The target is SET and MYND domain-containing protein 4 from snakes (Serpentes), possibly a single domain of it.

Target sequence: MARIAALIIFFLSQCPDQSLELLQKCRLDAERFLSPAHLRMGEIEDHLARAYAAMGRWQEAAGHLRRSIQAVEAHFGPSSIEAGQELFKLAQVLFNGRVASGALQAVQRAEAVLSVHLGTQNVQLQELREMRACLEGLLRTSPAAPAQLL

Starting minibinder sequence: MSSSEAREILIEVVVDFMEELKEEGRKPTAEEVRELFRELREILDPSEPTEQNEIKKEIVDQLMEEVDKSDSDDPSALSIMVAVLALLLIIV

Folding the sequences together gives this model.
Amino acid sequence: MARIAALIIFFLSQCPDQSLELLQKCRLDAERFLSPAHLRMGEIEDHLARAYAAMGRWQEAAGHLRRSIQAVEAHFGPSSIEAGQELFKLAQVLFNGRVASGALQAVQRAEAVLSVHLGTQNVQLQELREMRACLEGLLRTSPAAPAQLL
Amino acid sequence: MSSSEAREILIEVVVDFMEELKEEGRKPTAEEVRELFRELREILDPSEPTEQNEIKKEIVDQLMEEVDKSDSDDPSALSIMVAVLALLLIIV
Repeated sequence: MARIAALIIFFLSQCPDQSLELLQKCRLDAERFLSPAHLRMGEIEDHLARAYAAMGRWQEAAGHLRRSIQAVEAHFGPSSIEAGQELFKLAQVLFNGRVASGALQAVQRAEAVLSVHLGTQNVQLQELREMRACLEGLLRTSPAAPAQLL
Repeated sequence: MSSSEAREILIEVVVDFMEELKEEGRKPTAEEVRELFRELREILDPSEPTEQNEIKKEIVDQLMEEVDKSDSDDPSALSIMVAVLALLLIIV
């Protein structure tokens, strides 16, 4: 299972625009058997988010990640490591998309969940702390322009 | 053959195909993809006619029709079709 998931990601990442088109068709086919909130639909949403992020379409990527998070939380619980991993992706996408307050909220949620599961020196927690420090500093010094990050 | 046995064999065949392409750093030809799809149908045809297995047959047939169109000679599109097939085999 882990091997095939990594292969799918590798292949789809080579051509994000073509992947997007075929993933939308894949979602339509899967809707014949699965509810929109099913974990397997969440996996398709995660792939869609990855394709949009690869194209720099951060808002679309975030939208699909929020749908993936809903499915993951429903299946594994809101405090699961799986939910934390999805929240980490959302934080990265919002940070790259320069949505400062949304990114800070996602970072805080991801830290809260992942800190229960991971050691304090874990690389993902370090990255979340760095993003948090950056976002808190930026929002403190630039209250009039919260939507732009440098 | 049971539905779960067929699923495991289908996944193994697709994984082997994808790993070979990745290790060689190349993209598939249309003929290689048709051979893959034929092999998947050979596994599915004698399998129990469950709803899941019939859906898998339909998916393979639809993707094979797309490969047979002239627009599907693009090696990148063929690679993406294989990845989407793999995803659908996992999902179903």

Every structure and outcome here is a computed prediction, not a measurement.

Problem: Would a variant with p.Ile80Val and p.Ala83Lys outcompete the starting binder, the initial parent sequence?

Solution: No, it is predicted to lose badly. In the parent sequence's fourth helix, Ile80 touches target Leu12, Cys15, Gln18 and Leu22, and Ala83 meets target Phe11 and Leu12. The variant has no reliable bound arrangement. A long, charged lysine may suit that greasy patch poorly, but this pair cannot assign blame.

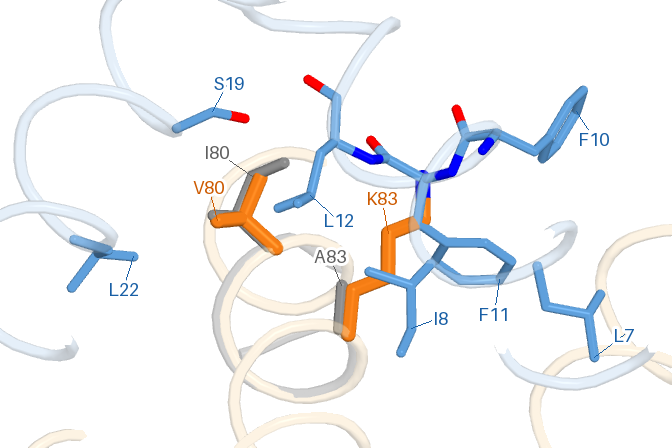
The p.Ile80Val and p.Ala83Lys variant is overlaid on the parent sequence's pose near target Phe11, Leu12 and Leu22, with old side chains gray, new ones orange and target residues blue. Here and below, any dashes link polar atoms that lie close in one sampled model; a bond that most other predictions lack is treated as absent in the text.

Problem: With p.Ile55Glu and p.Ile91Tyr, is binding tightened or loosened?

Solution: Greatly loosened, by the prediction. Binder Ile55, in the third helix, rests against target Phe33, while binder Ile91, in the fourth, meets target Arg40 and Ile44. With both changed, the binder's placement becomes uncertain. Either a charge beside an aromatic ring or the bulk of tyrosine could be responsible.

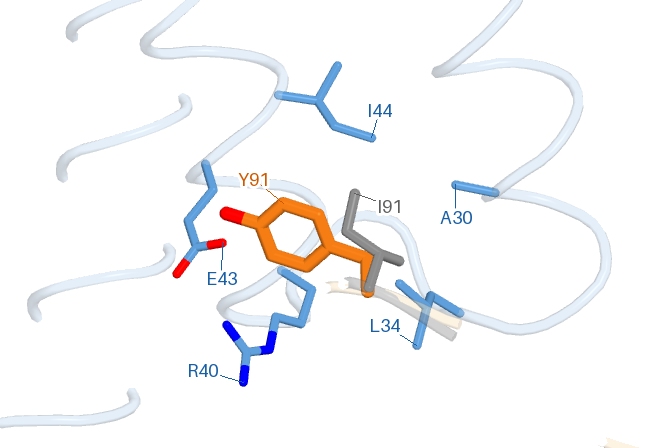
The p.Ile91Tyr edit is overlaid on the parent sequence's pose near target Arg40, Glu43 and Ile44.

Problem: Is a variant with p.Ile80Val and p.Ile91Val better, worse or the same for binding?

Solution: Better, as modelled. Binder Val80 keeps target Leu12, Cys15 and Gln18 and exchanges Leu22 for Ser19. Binder Val91 keeps target Arg40 and Ile44 and adds Ala30. Elsewhere, binder Lys22, Ile55 and Ser76 gain contacts, while the salt bridge from binder Glu58 to target Arg32 is among the losses. Shorter nonpolar side chains may let the helix settle differently, though neither edit can be credited alone. Both enter the parent sequence.

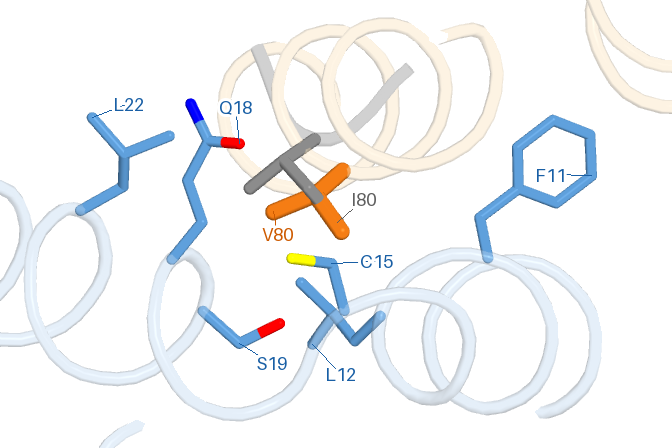
The p.Ile80Val edit is shown with target Leu12, Cys15, Gln18 and Ser19.

Problem: Say we engineer p.Arg7Trp and p.Met18Ile into the binder. Gain, loss or no real change in binding?

Solution: A large predicted loss. Both positions are in the first helix, where binder Arg7 lies near the like-charged target Arg40 and binder Met18 nestles against target Leu7, Ile8 and Phe11. Despite removing that possible repulsion, the variant finds no dependable docking position. Branched isoleucine may fit worse than flexible methionine, or tryptophan may be too bulky.

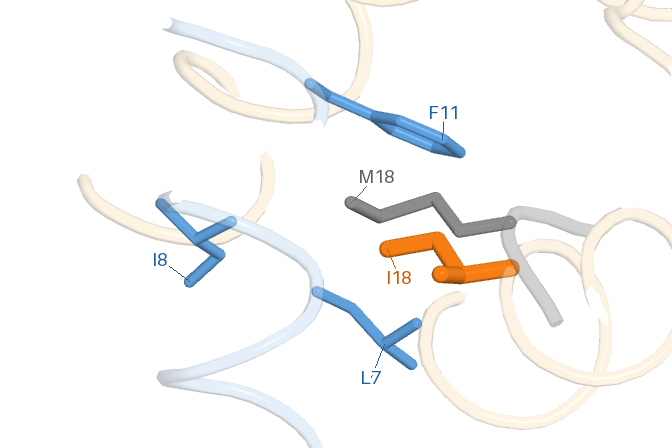
The p.Met18Ile edit is shown with target Leu7, Ile8 and Phe11.

Problem: How would p.Gln52Leu with p.Val84Leu change the interaction with the target?

Solution: It is expected to weaken it greatly. In the binder's third helix, Gln52 touches target Phe33, but Leu52 has no lasting contact. In the fourth, Leu84 retains valine's contact with target Leu22 and also reaches Cys26. Binder Lys22 loses target Leu7, and binder Ile55 loses target Arg32. The extra reach evidently does not offset the costs, which could stem from either edit.

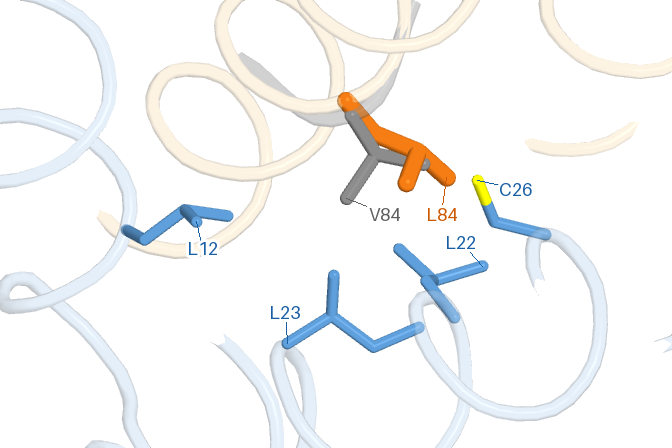
The p.Val84Leu edit is shown with target Leu22, Leu23 and Cys26.

Problem: Does p.Ser79Asn make the binder–target association less stable?

Solution: Yes, it is predicted to be less stable. Ser79, in the binder's fourth helix, touches target Phe11 and hydrogen-bonds to target Gln14. Asparagine keeps the ring contact but loses the bond, although binder Leu87 gains target Ile44. Serine's short hydroxyl is probably better placed for Gln14 than the longer amide.

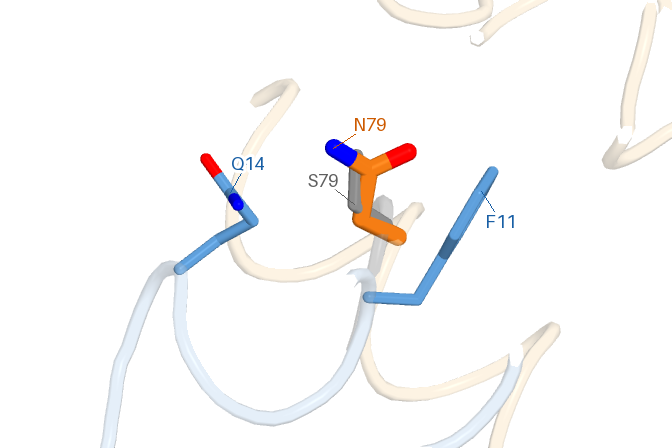
The p.Ser79Asn edit is shown with target Phe11 and Gln14.

Problem: Would the p.Ile90Leu variant outcompete the parent sequence?

Solution: Plausibly not; the predictions are evenly matched. Near the end of the binder's fourth helix, either side chain lies against target Arg40. Binder Leu87 and Val91 gain contacts while binder Lys22 and Ile55 lose some. The position seems indifferent to where the side chain branches, and the parent sequence keeps isoleucine.

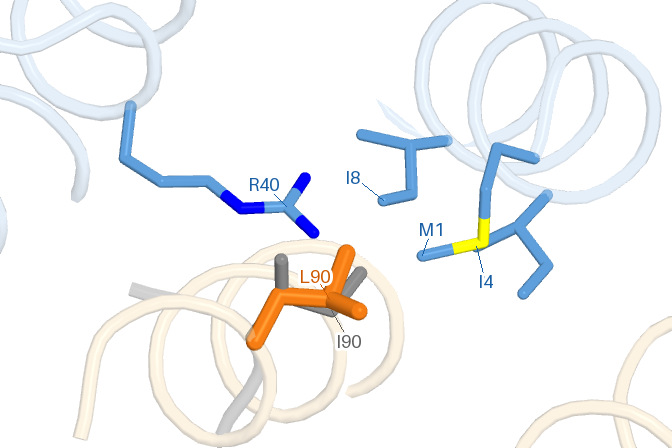
The p.Ile90Leu edit is shown with target Met1, Ile4, Ile8 and Arg40.

Problem: With p.Met18Tyr and p.Ile55Gln, is binding tightened or loosened?

Solution: Sharply loosened, according to the model. In the parent sequence, Met18 fits among target Leu7, Ile8 and Phe11, and Ile55 lies along target Asp29, Arg32 and Phe33. No trustworthy complex emerges for the variant. A rigid ring might crowd the first site, and a polar amide might cover the second poorly, but their effects cannot be separated.

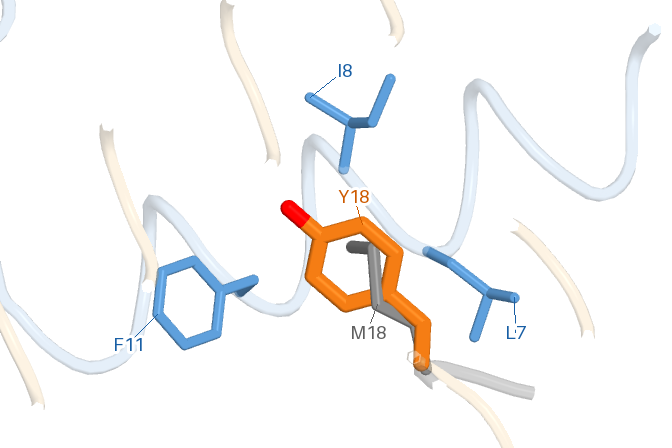
The p.Met18Tyr edit is shown with target Leu7, Ile8 and Phe11.

Problem: Is the p.Val92Ile variant better, worse or the same for binding?

Solution: Better, by the prediction. The binder's last residue sits just beyond the fourth helix, where valine touches target Phe33. Isoleucine keeps that contact and also reaches target Ala30. Its extra carbon probably covers more nonpolar surface without disturbing its neighbours. The edit joins both earlier valines in the parent sequence.

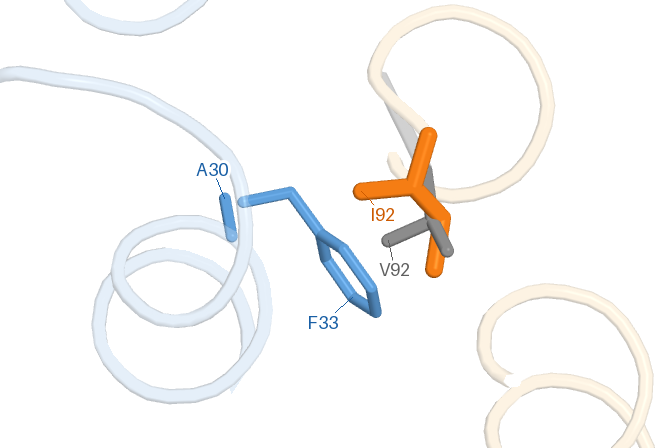
The p.Val92Ile edit is shown with target Ala30 and Phe33.

Problem: Say we introduce p.Ile55Leu and p.Leu87Ile. Gain, loss or no real change in binding?

Solution: A heavy computed loss. Binder Leu55 keeps target Phe33 but gives up Arg32. In the fourth helix, binder Leu87 touches target Cys26 and His47, whereas Ile87 meets target Ile8 instead. The hydrogen bond from binder Ser79 disappears, as do contacts from binder Lys22 and Val84. Both edits preserve size and greasiness, so shape appears to matter at one or both sites.

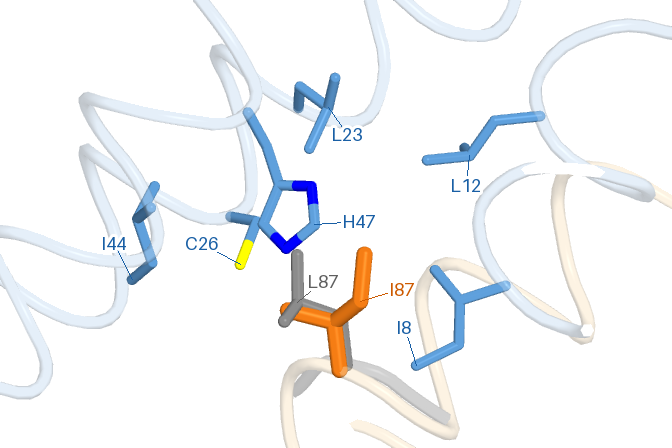
The p.Leu87Ile edit is shown with target Ile8, Cys26 and His47.

Problem: How would p.Leu21Phe change the interaction with the target?

Solution: The model suggests it would weaken it. Leu21, in the binder's first helix, sits against target Phe11, which the new ring only grazes. Binder Ile90 gains target Ile4, but binder Val84 loses target Leu23. Aromatic rings need suitable geometry to pair, and leucine seems to fit this spot better.

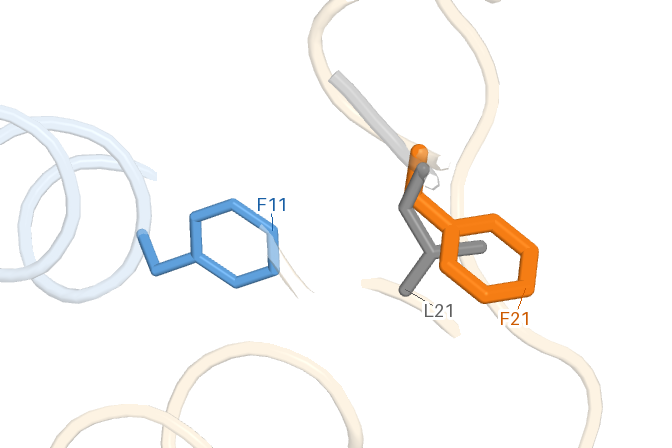
The p.Leu21Phe edit is shown with target Phe11.

Problem: Does p.Ala83Lys alone make the association less stable?

Solution: Yes, far less stable in the prediction. Binder Ala83 tucks against target Phe11 and Leu12, and with lysine the binder cannot be placed with any assurance. Length, buried charge or both may be at fault. This edit could therefore account for the first variant's result, although the parent sequence has since changed.

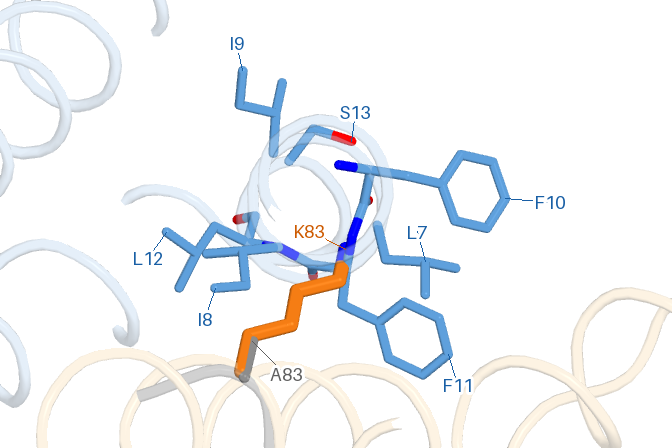
The p.Ala83Lys edit is overlaid on the parent sequence's pose near target Ile8, Phe11 and Leu12.

Problem: Would a variant with p.Glu19Gln and p.Glu66Asp outcompete the parent sequence?

Solution: Probably not; their predicted binding is about equal. In the binder's first helix, Glu19 forms a salt bridge with target Arg3 and touches target Leu7. Glutamine keeps Leu7 and hydrogen-bonds to Arg3, which suggests that a neutral polar partner suffices. Binder position 66, in the third helix, makes no persistent target contact with either acid. Neither edit is kept.

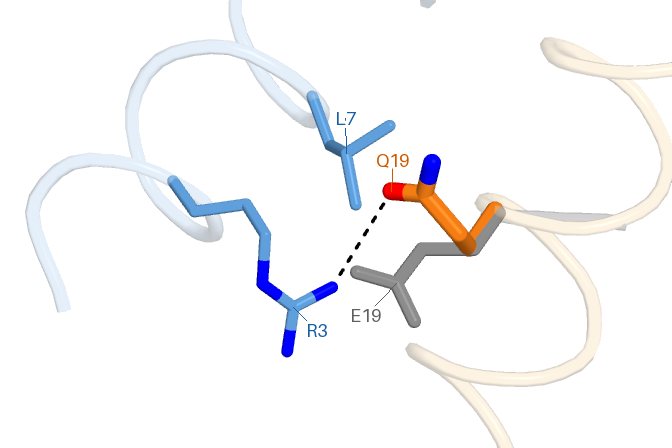
The p.Glu19Gln edit is shown with target Arg3 and Leu7.

Problem: With p.Val91Trp, is binding tightened or loosened?

Solution: Much loosened, as computed. Binder Val91 meets target Arg40 and Ile44. Tryptophan keeps Arg40, adds a backbone hydrogen bond to it, and trades Ile44 for target Glu43. Meanwhile binder Glu51 and Gln52 lose target Phe33, and binder Ile55 loses target Arg32. The large ring may shift the binder enough to loosen its third helix from the target.

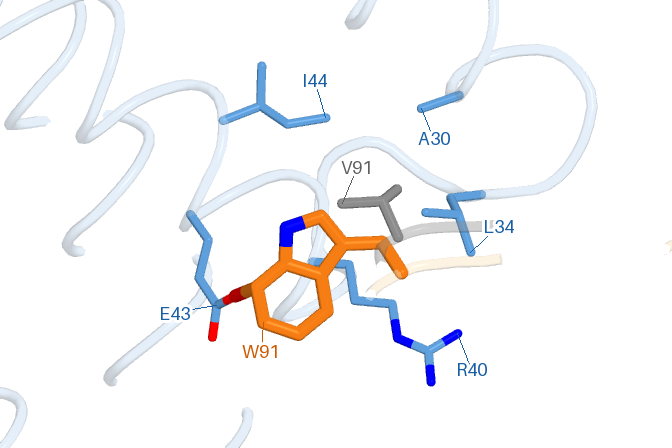
The p.Val91Trp edit is shown with target Arg40, Glu43 and Ile44.

Problem: Is a variant with p.Ser76Asn and p.Val84Leu better, worse or the same for binding?

Solution: Worse, in the model. In the binder's fourth helix, position 76 touches target Gln14 either way, and Leu84 adds target Cys26 to valine's Leu22 and Leu23. However, binder Leu87 and Leu88 both lose Cys26. Binder Ser79 also loses its hydrogen bond to target Gln14, while binder Lys27 gains one. Leu84 may displace its neighbours, but it is never tried alone.

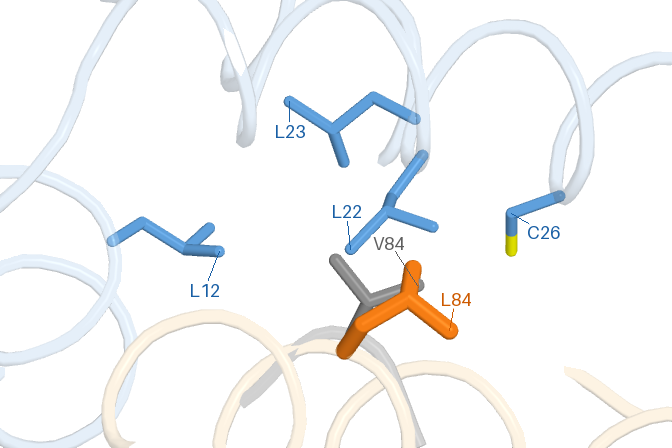
The p.Val84Leu edit is shown with target Leu22, Leu23 and Cys26.

Problem: Say we make p.Leu21Lys and p.Leu87Gln. Gain, loss or no real change in binding?

Solution: A severe predicted loss. In the parent sequence, Leu21 covers target Phe11, and Leu87 contacts target Cys26 and His47. The variant yields no convincing binding mode. Charged and polar groups are costly to shield from water, so either replacement could be to blame.

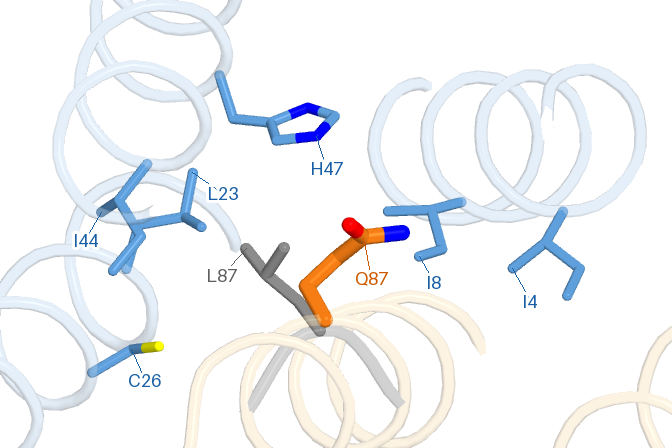
The p.Leu87Gln edit is overlaid on the parent sequence's pose near target Cys26, Ile44 and His47.

Problem: How would p.Ala83Ile change the interaction with the target?

Solution: It is predicted to weaken it drastically. Binder Ala83 sits close against target Phe11 and Leu12, and isoleucine leaves the bound position unresolved. Since a nonpolar replacement fares badly just as lysine does, lack of room is the likeliest shared explanation.

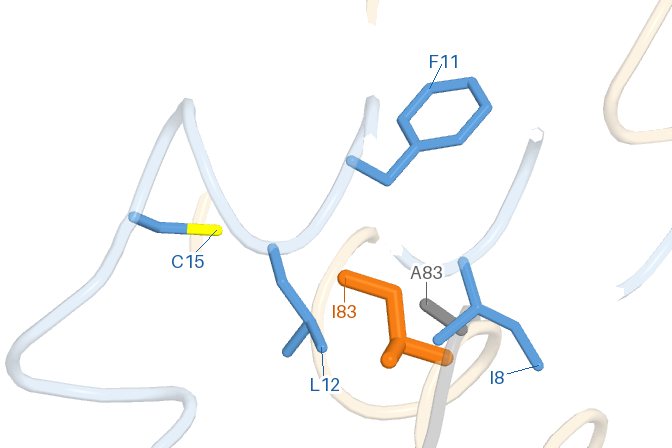
The p.Ala83Ile edit is shown with target Ile8, Phe11, Leu12 and Cys15.

The best design carries p.Ile80Val, p.Ile91Val and p.Val92Ile. It is predicted to bind far better than the starting binder, with a confidently modelled interface.

Final sequence: MSSSEAREILIEVVVDFMEELKEEGRKPTAEEVRELFRELREILDPSEPTEQNEIKKEIVDQLMEEVDKSDSDDPSALSVMVAVLALLLIVI

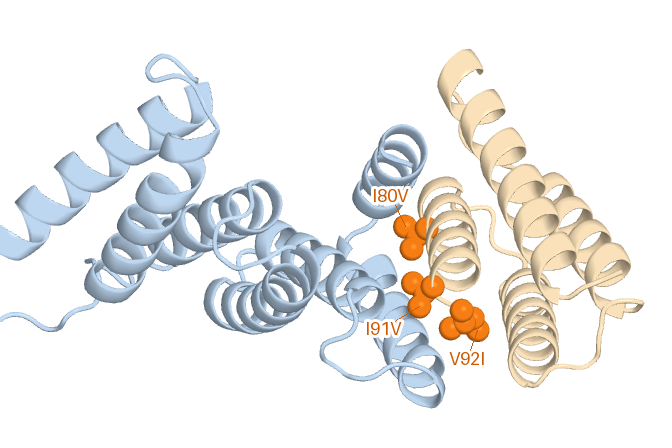
The whole final complex is shown with the target pale blue, the binder pale orange and the side chains that differ from the start as orange spheres.

For this target, the predictions favor closely fitted, mostly nonpolar side chains along the binder's fourth helix. They favor tiny Ala83 against target Phe11 and Leu12, serine at binder position 79 to hydrogen-bond with target Gln14, and valines at binder positions 80 and 91, supported as a pair. Binder Ile92 gives useful reach to target Ala30 and Phe33. Binder Val84 and Leu87, facing the target's Leu22 to Cys26 stretch, seem worth keeping, though the evidence comes from paired edits.

On the other helices, the predictions favor binder Leu21 against target Phe11 and, again from paired edits, binder Met18 among target Leu7, Ile8 and Phe11 and binder Ile55 beside target Arg32 and Phe33. Binder position 19 appears to accept glutamate or glutamine opposite target Arg3, and position 90 either isoleucine or leucine. The predictions disfavor enlarging binder positions 79 and 83 or putting aromatic rings at 21 and 91, and they caution against charged or polar replacements for the binder's nonpolar contact residues.